# Reshaping a minibinder against Paenibacillus RimI

The binder covered a surface of the ribosomal protein S18 acetylase RimI from Paenibacillus that was formed mainly by helices, with neighboring strands and loops. A nonpolar patch of proline, valine, leucine and alanine lay at its center, bordered largely by acidic side chains.

Target sequence: MTLNIRPTHPNDVLPLNALMHEYVVGFYNNPWPGDQAIELLIKNLLDQQIGVQFVAEQEGELIGFATLYFTYSTMKANRVAIMNDLFVTEACREGEAEAKLFEHCQQYTREHGCAYMSWITAATNERAQQLFERLGAARGTWVNYSIT

The starting design was a 90-residue minibinder. Its second helix crossed the patch, while its first and third helices supplied flanking contacts.

Starting sequence: SSAFDRILSSLSREEFKTLLRLTMRARKKYRELVRYRKRHPGSGNGRTERAIRELRRIPRKIRQAFADGDADAARRAGRELERLLDRLDQ

Modelled complex:
């Protein structure tokens, strides 16, 4: 069984939209932003300007994806990558795909001269926290705020 | 403009939504059958293996239609996928 990690292609729009639905609705139980909004987001990431998406493909099925968004760190005066999404379907989560997607994001960030890659995860998600720490990530000390 | 833009402009929003729903159904059924095969080694029959092959083949035709910018090919492959899924749900 060959696992392939690659950037998205335009012809991924249907399977990737479906995979992102499994992530947003299935895994997180969040409201779906709408098929058109997600389609536009996928399209806007294809040129790798505001960010990039990667997929994990196995036997012709997309079984996972990751999303990096680009921003800047004032303190580093340099570009940084935010790993906004990292997801593998439950059936494949015990395999190598999640770690390989993460490593691909890390390598891409490094190769593109970013100062670092950062992300957040739920305080209650101990599995993900343990995975990231095993992969060498440093836990931050900042508190995250948002306002609508 | 790209083949991607051509097919999106050629498919109605309802047609795109239908293809997306079929893709979701296919992904669910595919994983169910692969899980069944994995849990029952040696109990498999030709029907399960054929279904798995078709659930790879037909979505690939839809992806190729998107790569080609060919909305008619996407519609045909979508109908083929729906017929398969309806049979498998029996």

All structures and effects on binding were computed, not measured. Each mutant was made from, and compared with, the best design so far, called the parent. Substitutions always refer to the binder and were carried forward only where stated.

## Helix 1 and the middle of the interface

The first mutant carried S10->A, at a helix 1 serine with no lasting contact with the target. Predicted affinity was essentially unchanged. Alanine also stayed clear of the target, so removing the hydroxyl probably mattered little to the interface.

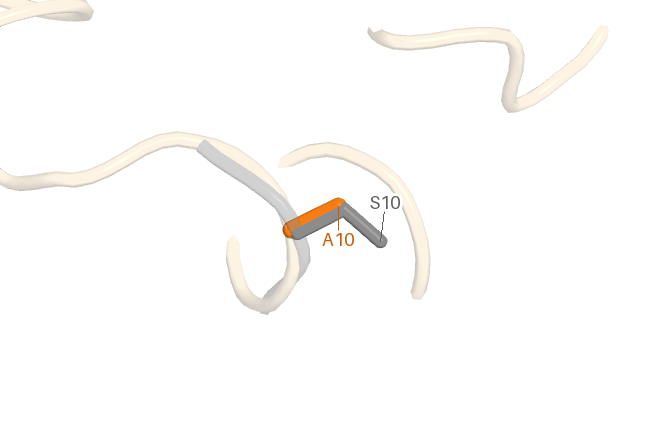
S10->A is shown with the old side chain in gray and the new in orange; target residues, blue in other close-ups, are too distant to be drawn. In every panel, a dashed line is a polar contact in that particular model; the text counts only contacts that most of the models share.

Next, L20->Q was paired with R56->L. Binder L20 had nestled among target L14, N17, A18 and D35, while R56 on helix 3 had formed a salt bridge with target E59. This mutant was predicted to bind worse. Glutamine retained only target L14 and N17, and the new leucine touched E59 without pairing with its charge. Poorer central packing, the missing bridge or both could have been responsible.

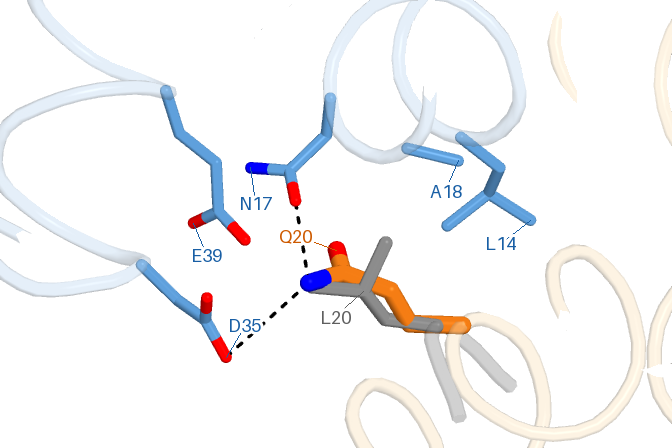
L20->Q is shown beside target L14, N17, A18, D35 and E39.

R56->Y then changed the partner of target E59 on its own. Predicted affinity fell steeply, and the binder could not be placed reliably on the target. Tyrosine is uncharged and less flexible than arginine, which suggested that this acidic loop favored a long, positive side chain.

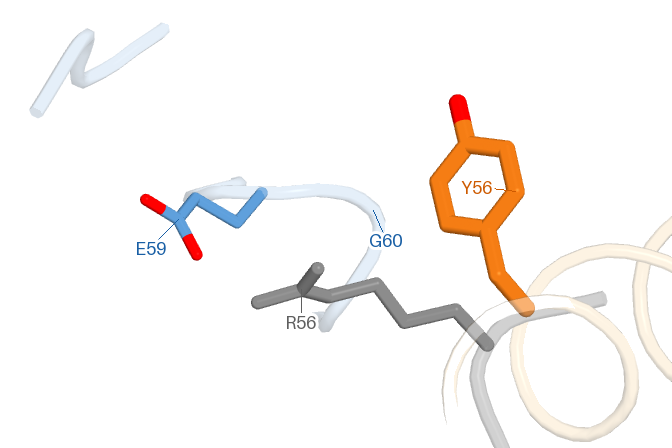
R56->Y is shown with target E59 and G60.

On helix 1, F4->D replaced a ring that rested against target P10, V13 and K43. The mutant ranked lower. Aspartate kept only the P10 contact, and although new contacts appeared elsewhere, the losses included the bridge from binder D5 to target K43. A short, charged side chain was probably a poor cover for the nonpolar proline and valine.

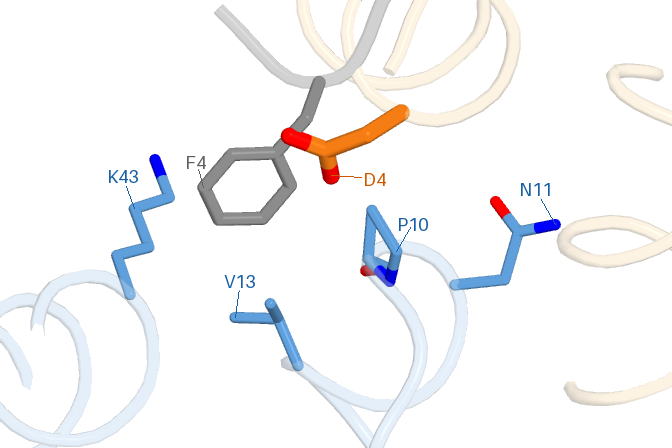
F4->D is shown near target P10, N11, V13 and K43.

L20->R and Y30->N both altered helix 2. The leucine had covered the central patch around target L14 and A18, and the tyrosine had hydrogen-bonded to target E59 while leaning on E61. The predicted effect was strongly negative, with no dependable bound arrangement. Burying a charge on nonpolar surface is usually costly, though asparagine's shorter reach may also have contributed.

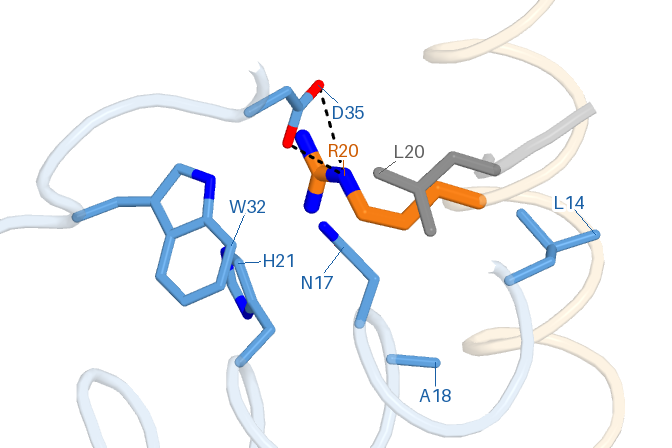
L20->R is shown among target L14, N17, A18, H21, W32 and D35.

Another mutant combined F4->L, at the ring touching target P10, V13 and K43, with R13->D, at an arginine that lay against target Q36 and bridged to E39. It was predicted to bind far better and became the parent. Leucine preserved the nonpolar contacts with target P10 and V13, aspartate only grazed Q36, and binder K17 gained a salt bridge to target D35. The helices may have settled more comfortably, but the contacts did not readily explain so large a gain, and neither substitution was tested alone.

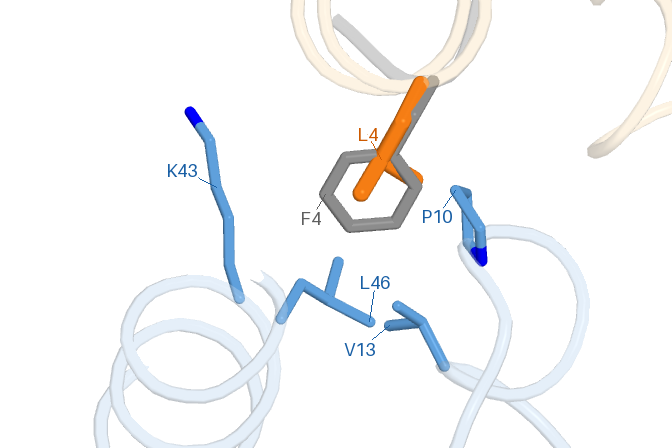
F4->L is shown with target P10, V13, K43 and L46.

## Helix 2 and its flanking contacts

L19->P and T23->P changed neighboring turns of helix 2, where binder L19 had rested on target L14 and binder T23 had brushed target L14, P15 and A18. The pair ranked far lower, and no convincing complex emerged. Proline lacks the backbone amide hydrogen needed for helical hydrogen bonding, so the substitutions probably distorted the main binding helix.

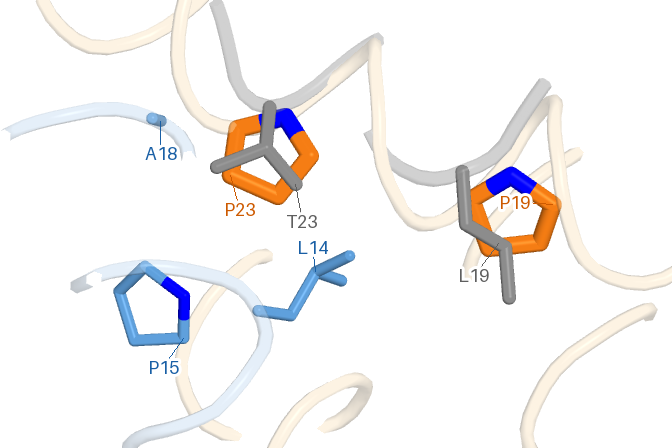
L19->P and T23->P are overlaid on the parent's pose beside target L14, P15 and A18.

The lightly touching threonine was changed again in T23->V, together with R31->V, at an arginine bridging to target E22 and E61. These substitutions were expected to hurt considerably. Binder V23 met target L14 and binder V31 met target A91, but the arginine's bridges disappeared, as did several contacts elsewhere. Small nonpolar contacts seemingly could not make up for the lost charge pairing, although the two effects were not separated.

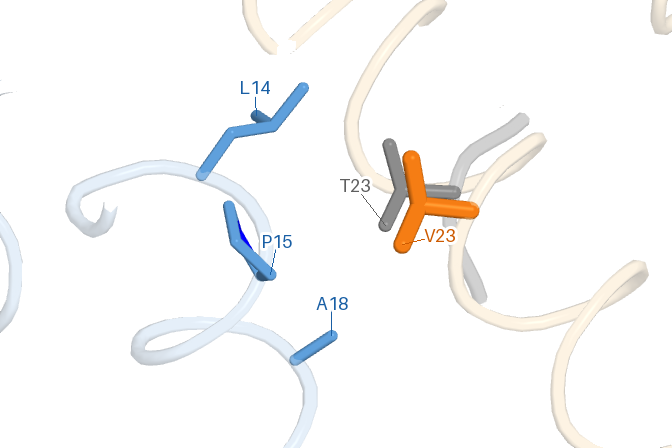
T23->V is shown against target L14, P15 and A18.

M24->L replaced a methionine lying against target A18 and H21, and R56->G removed the side chain paired with target E59. Predicted affinity dropped sharply, leaving the binder's position uncertain. Glycine can form no side-chain bridge and tends to loosen helices, which fitted the earlier results at position 56. The leucine's own effect remained unknown.

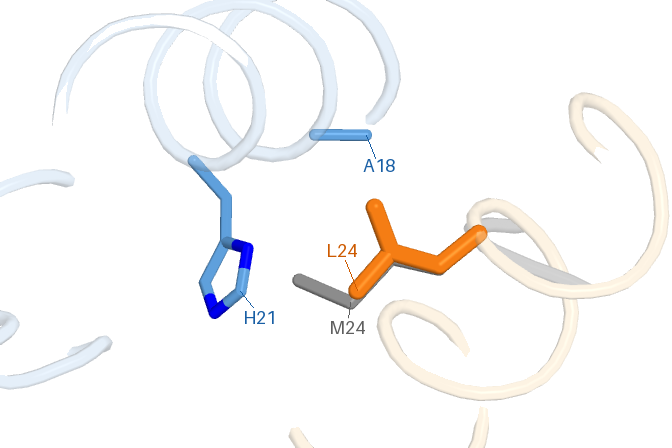
M24->L is shown next to target A18 and H21.

L4->F, K17->R and A67->Q came together. In the parent, L4 had touched target P10 and V13, K17 had bonded to target D35 and Q36, and A67 had sat against target N11. The mutant was predicted to bind much worse. Phenylalanine additionally reached target K43 and L46, and glutamine hydrogen-bonded to N11, while arginine touched D35 without the lysine's polar bonds. No single cause stood out, but added contacts evidently did not guarantee a better prediction.

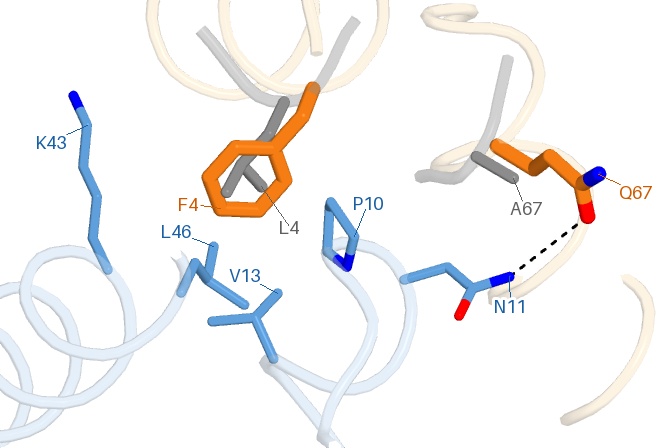
L4->F and A67->Q are shown with target P10, N11, V13, K43 and L46.

The next mutant carried R27->L, R56->Y and A67->H. Binder R27 had lain against target L19, bridged to E22 and E61, and hydrogen-bonded to the backbone of L62. Binder R56 and A67 had met target E59 and N11, respectively. The combination ranked far lower and lacked a well-defined binding mode. Removing two positive charges opposite an acidic surface was a likely cause, especially as R56->Y had fared badly alone.

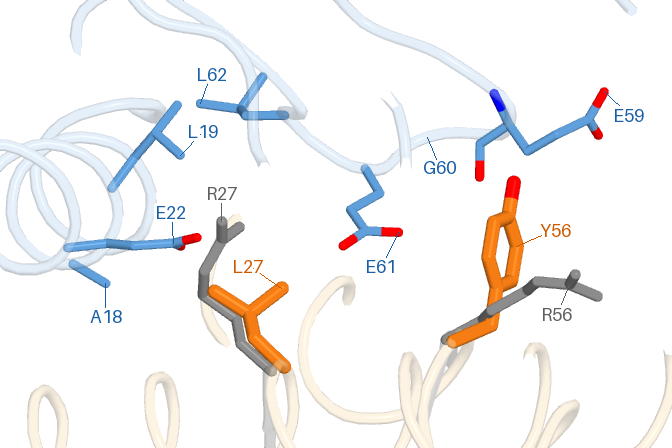
R27->L and R56->Y are shown with target residues including L19, E22, E59, E61 and L62.

## The rims around target E39 and N11

L8->Y enlarged a helix 1 residue that leaned on target E39. Its predicted effect was large and negative. Tyrosine reached target V13 as well as E39, but binder F16 lost its own contact with V13, and the bridge from binder K17 to target D35 opened. The ring may have crowded its neighbors out of position.

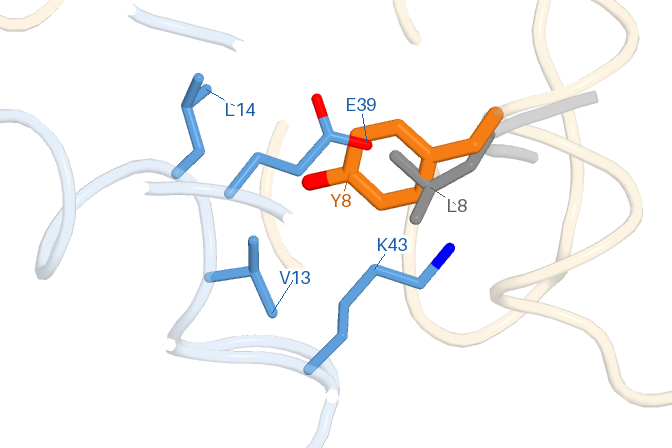
L8->Y is shown beside target V13, L14, E39 and K43.

L8->F put a different ring at that contact with target E39, accompanied by R31->Y at the partner of target E22 and E61. Predicted affinity fell. Phenylalanine spread across target V13, E39 and K43, while binder D5 lost its bridge to K43. Tyrosine touched target A91 in place of the glutamates. Both crowding at position 8 and lost charge at position 31 were consistent with earlier mutants.

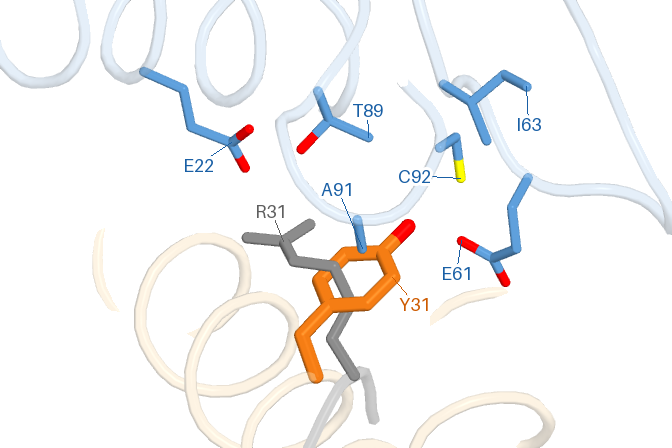
R31->Y is shown with target residues including E22, E61, T89 and A91.

On helix 3, A67->D replaced the alanine resting against target N11. This mutant ranked higher and became the parent. Aspartate maintained the contact and added a hydrogen bond, probably because its short carboxylate was well placed to accept one from the asparagine amide. Here the gain could be assigned to a single substitution.

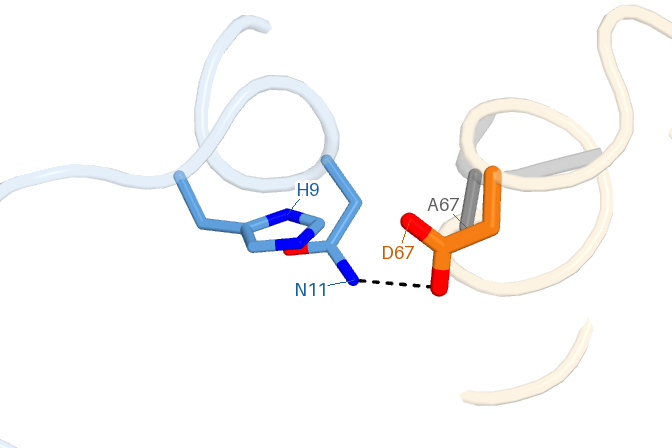
A67->D is shown near target H9 and N11.

D5->E, L19->W and R27->S followed. Binder D5 had paired with target K43, binder L19 had touched target L14, and binder R27 had engaged target L19, E22, E61 and L62. Together the substitutions were expected to hurt badly, and the modelled complex was too uncertain to read. Serine probably could not span the arginine's contacts, and tryptophan may have been too bulky for the center.

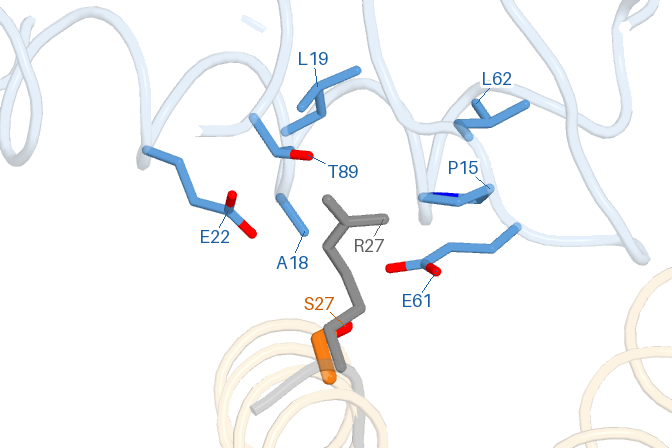
R27->S is overlaid on the parent's pose near target residues including L19, E22, E61 and L62.

S10->A was then made in the current parent, where the serine still had no stable target partner. The predicted effect was again neutral. Alanine found no partner either, consistent with a position outside the interface.

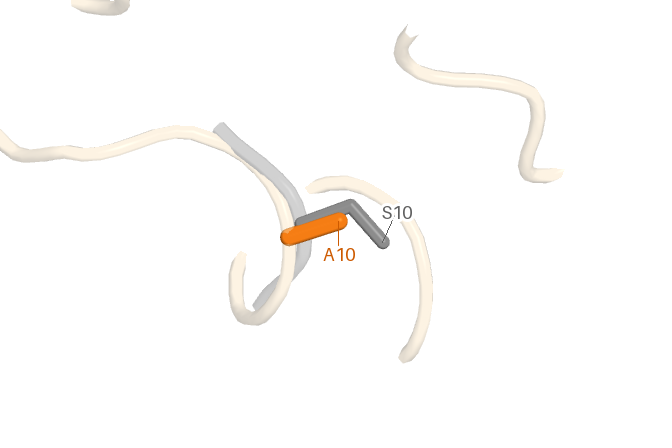
S10->A is shown with no target residue near enough to be drawn.

## The surface around target L14 and D35

L8->E and L20->N exchanged two leucines, the first touching target E39 and the second target L14, N17, A18 and D35. The mutant was predicted to bind far worse, and no trustworthy placement was found. Glutamate may have been repelled by target E39, while asparagine, like the other polar replacements at position 20, probably covered the central patch poorly.

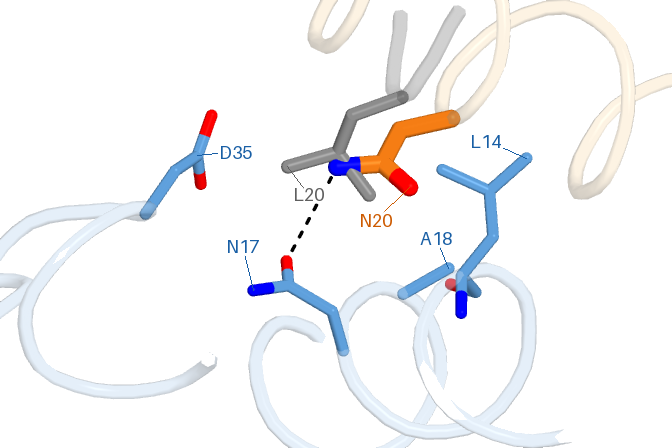
L20->N is shown among target L14, N17, A18 and D35.

K17->S shortened the lysine that bridged to target D35, while R53->E and P59->A changed helix 3 residues with no persistent target contact. Predicted affinity rose, and all three were carried forward. Serine hydrogen-bonded to target D35 and Q36, and binder D13 gained a backbone hydrogen bond to Q36, although the bridges from binder R27 to target E61 and from binder R63 to target E57 were lost. Serine may have allowed a closer polar fit, and removing proline may have steadied helix 3, but their contributions were not isolated.

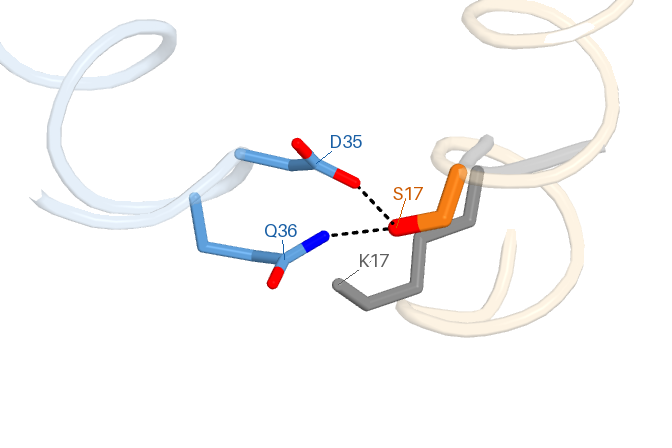
K17->S is shown with target D35 and Q36.

F16->H, R21->Q and R27->K all lay on helix 2. Binder F16 had covered target V13, L14 and E39, binder R21 had bridged to target D35, and binder R27 had engaged target L19, E22 and the L62 backbone. This mutant ranked far lower, with no clear docking position. Histidine is more polar than phenylalanine, glutamine is uncharged, and lysine lacks arginine's broad hydrogen-bonding group, so any of them could have contributed.

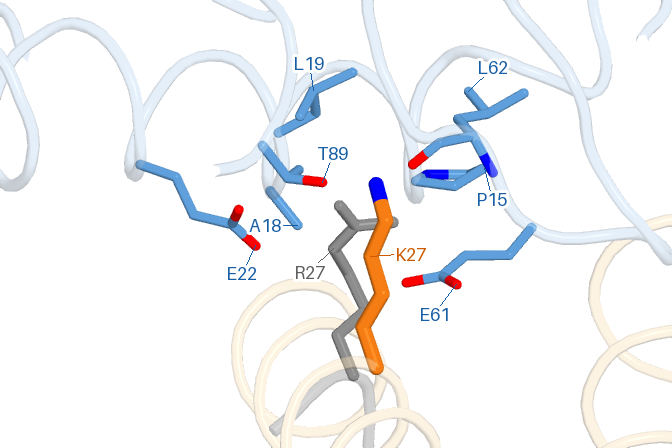
R27->K is overlaid on the parent's pose beside target residues including L19, E22, E61 and L62.

## The interface as a whole

The best design carried F4->L, R13->D, K17->S, R53->E, P59->A and A67->D. It was predicted to bind far better than the starting design, and its interface was modelled with confidence.

Final sequence: SSALDRILSSLSDEEFSTLLRLTMRARKKYRELVRYRKRHPGSGNGRTERAIEELRRIARKIRQAFDDGDADAARRAGRELERLLDRLDQ

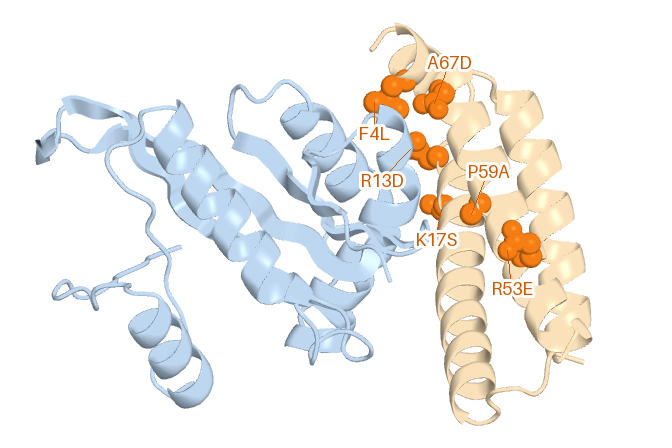
The final complex is shown with the target in pale blue, the binder in pale orange and the side chains that differ from the start as orange spheres.

At the center, the predictions favored nonpolar side chains: binder L4 over target P10 and V13, binder F16, L19, L20 and F66 around target L14, and binder M24 beside target A18 and H21. Along the acidic border they favored arginines at binder positions 27, 31 and 56, facing target E22, E61 and E59. Short polar residues suited other parts of the rim, most clearly binder D67 against target N11. Binder D13 and S17 near target Q36 fitted that pattern, though each arrived with other substitutions.

The clearest things to avoid, each tested alone, were aspartate at binder position 4 and tyrosine at position 8 or 56. Combined mutants also argued against polar residues at position 20, prolines within helix 2, and replacing binder R27 or R31. Overall, the predictions favored intact helices presenting a snug nonpolar center, with long positive side chains reaching the acidic border and short hydrogen-bonding groups at the rim.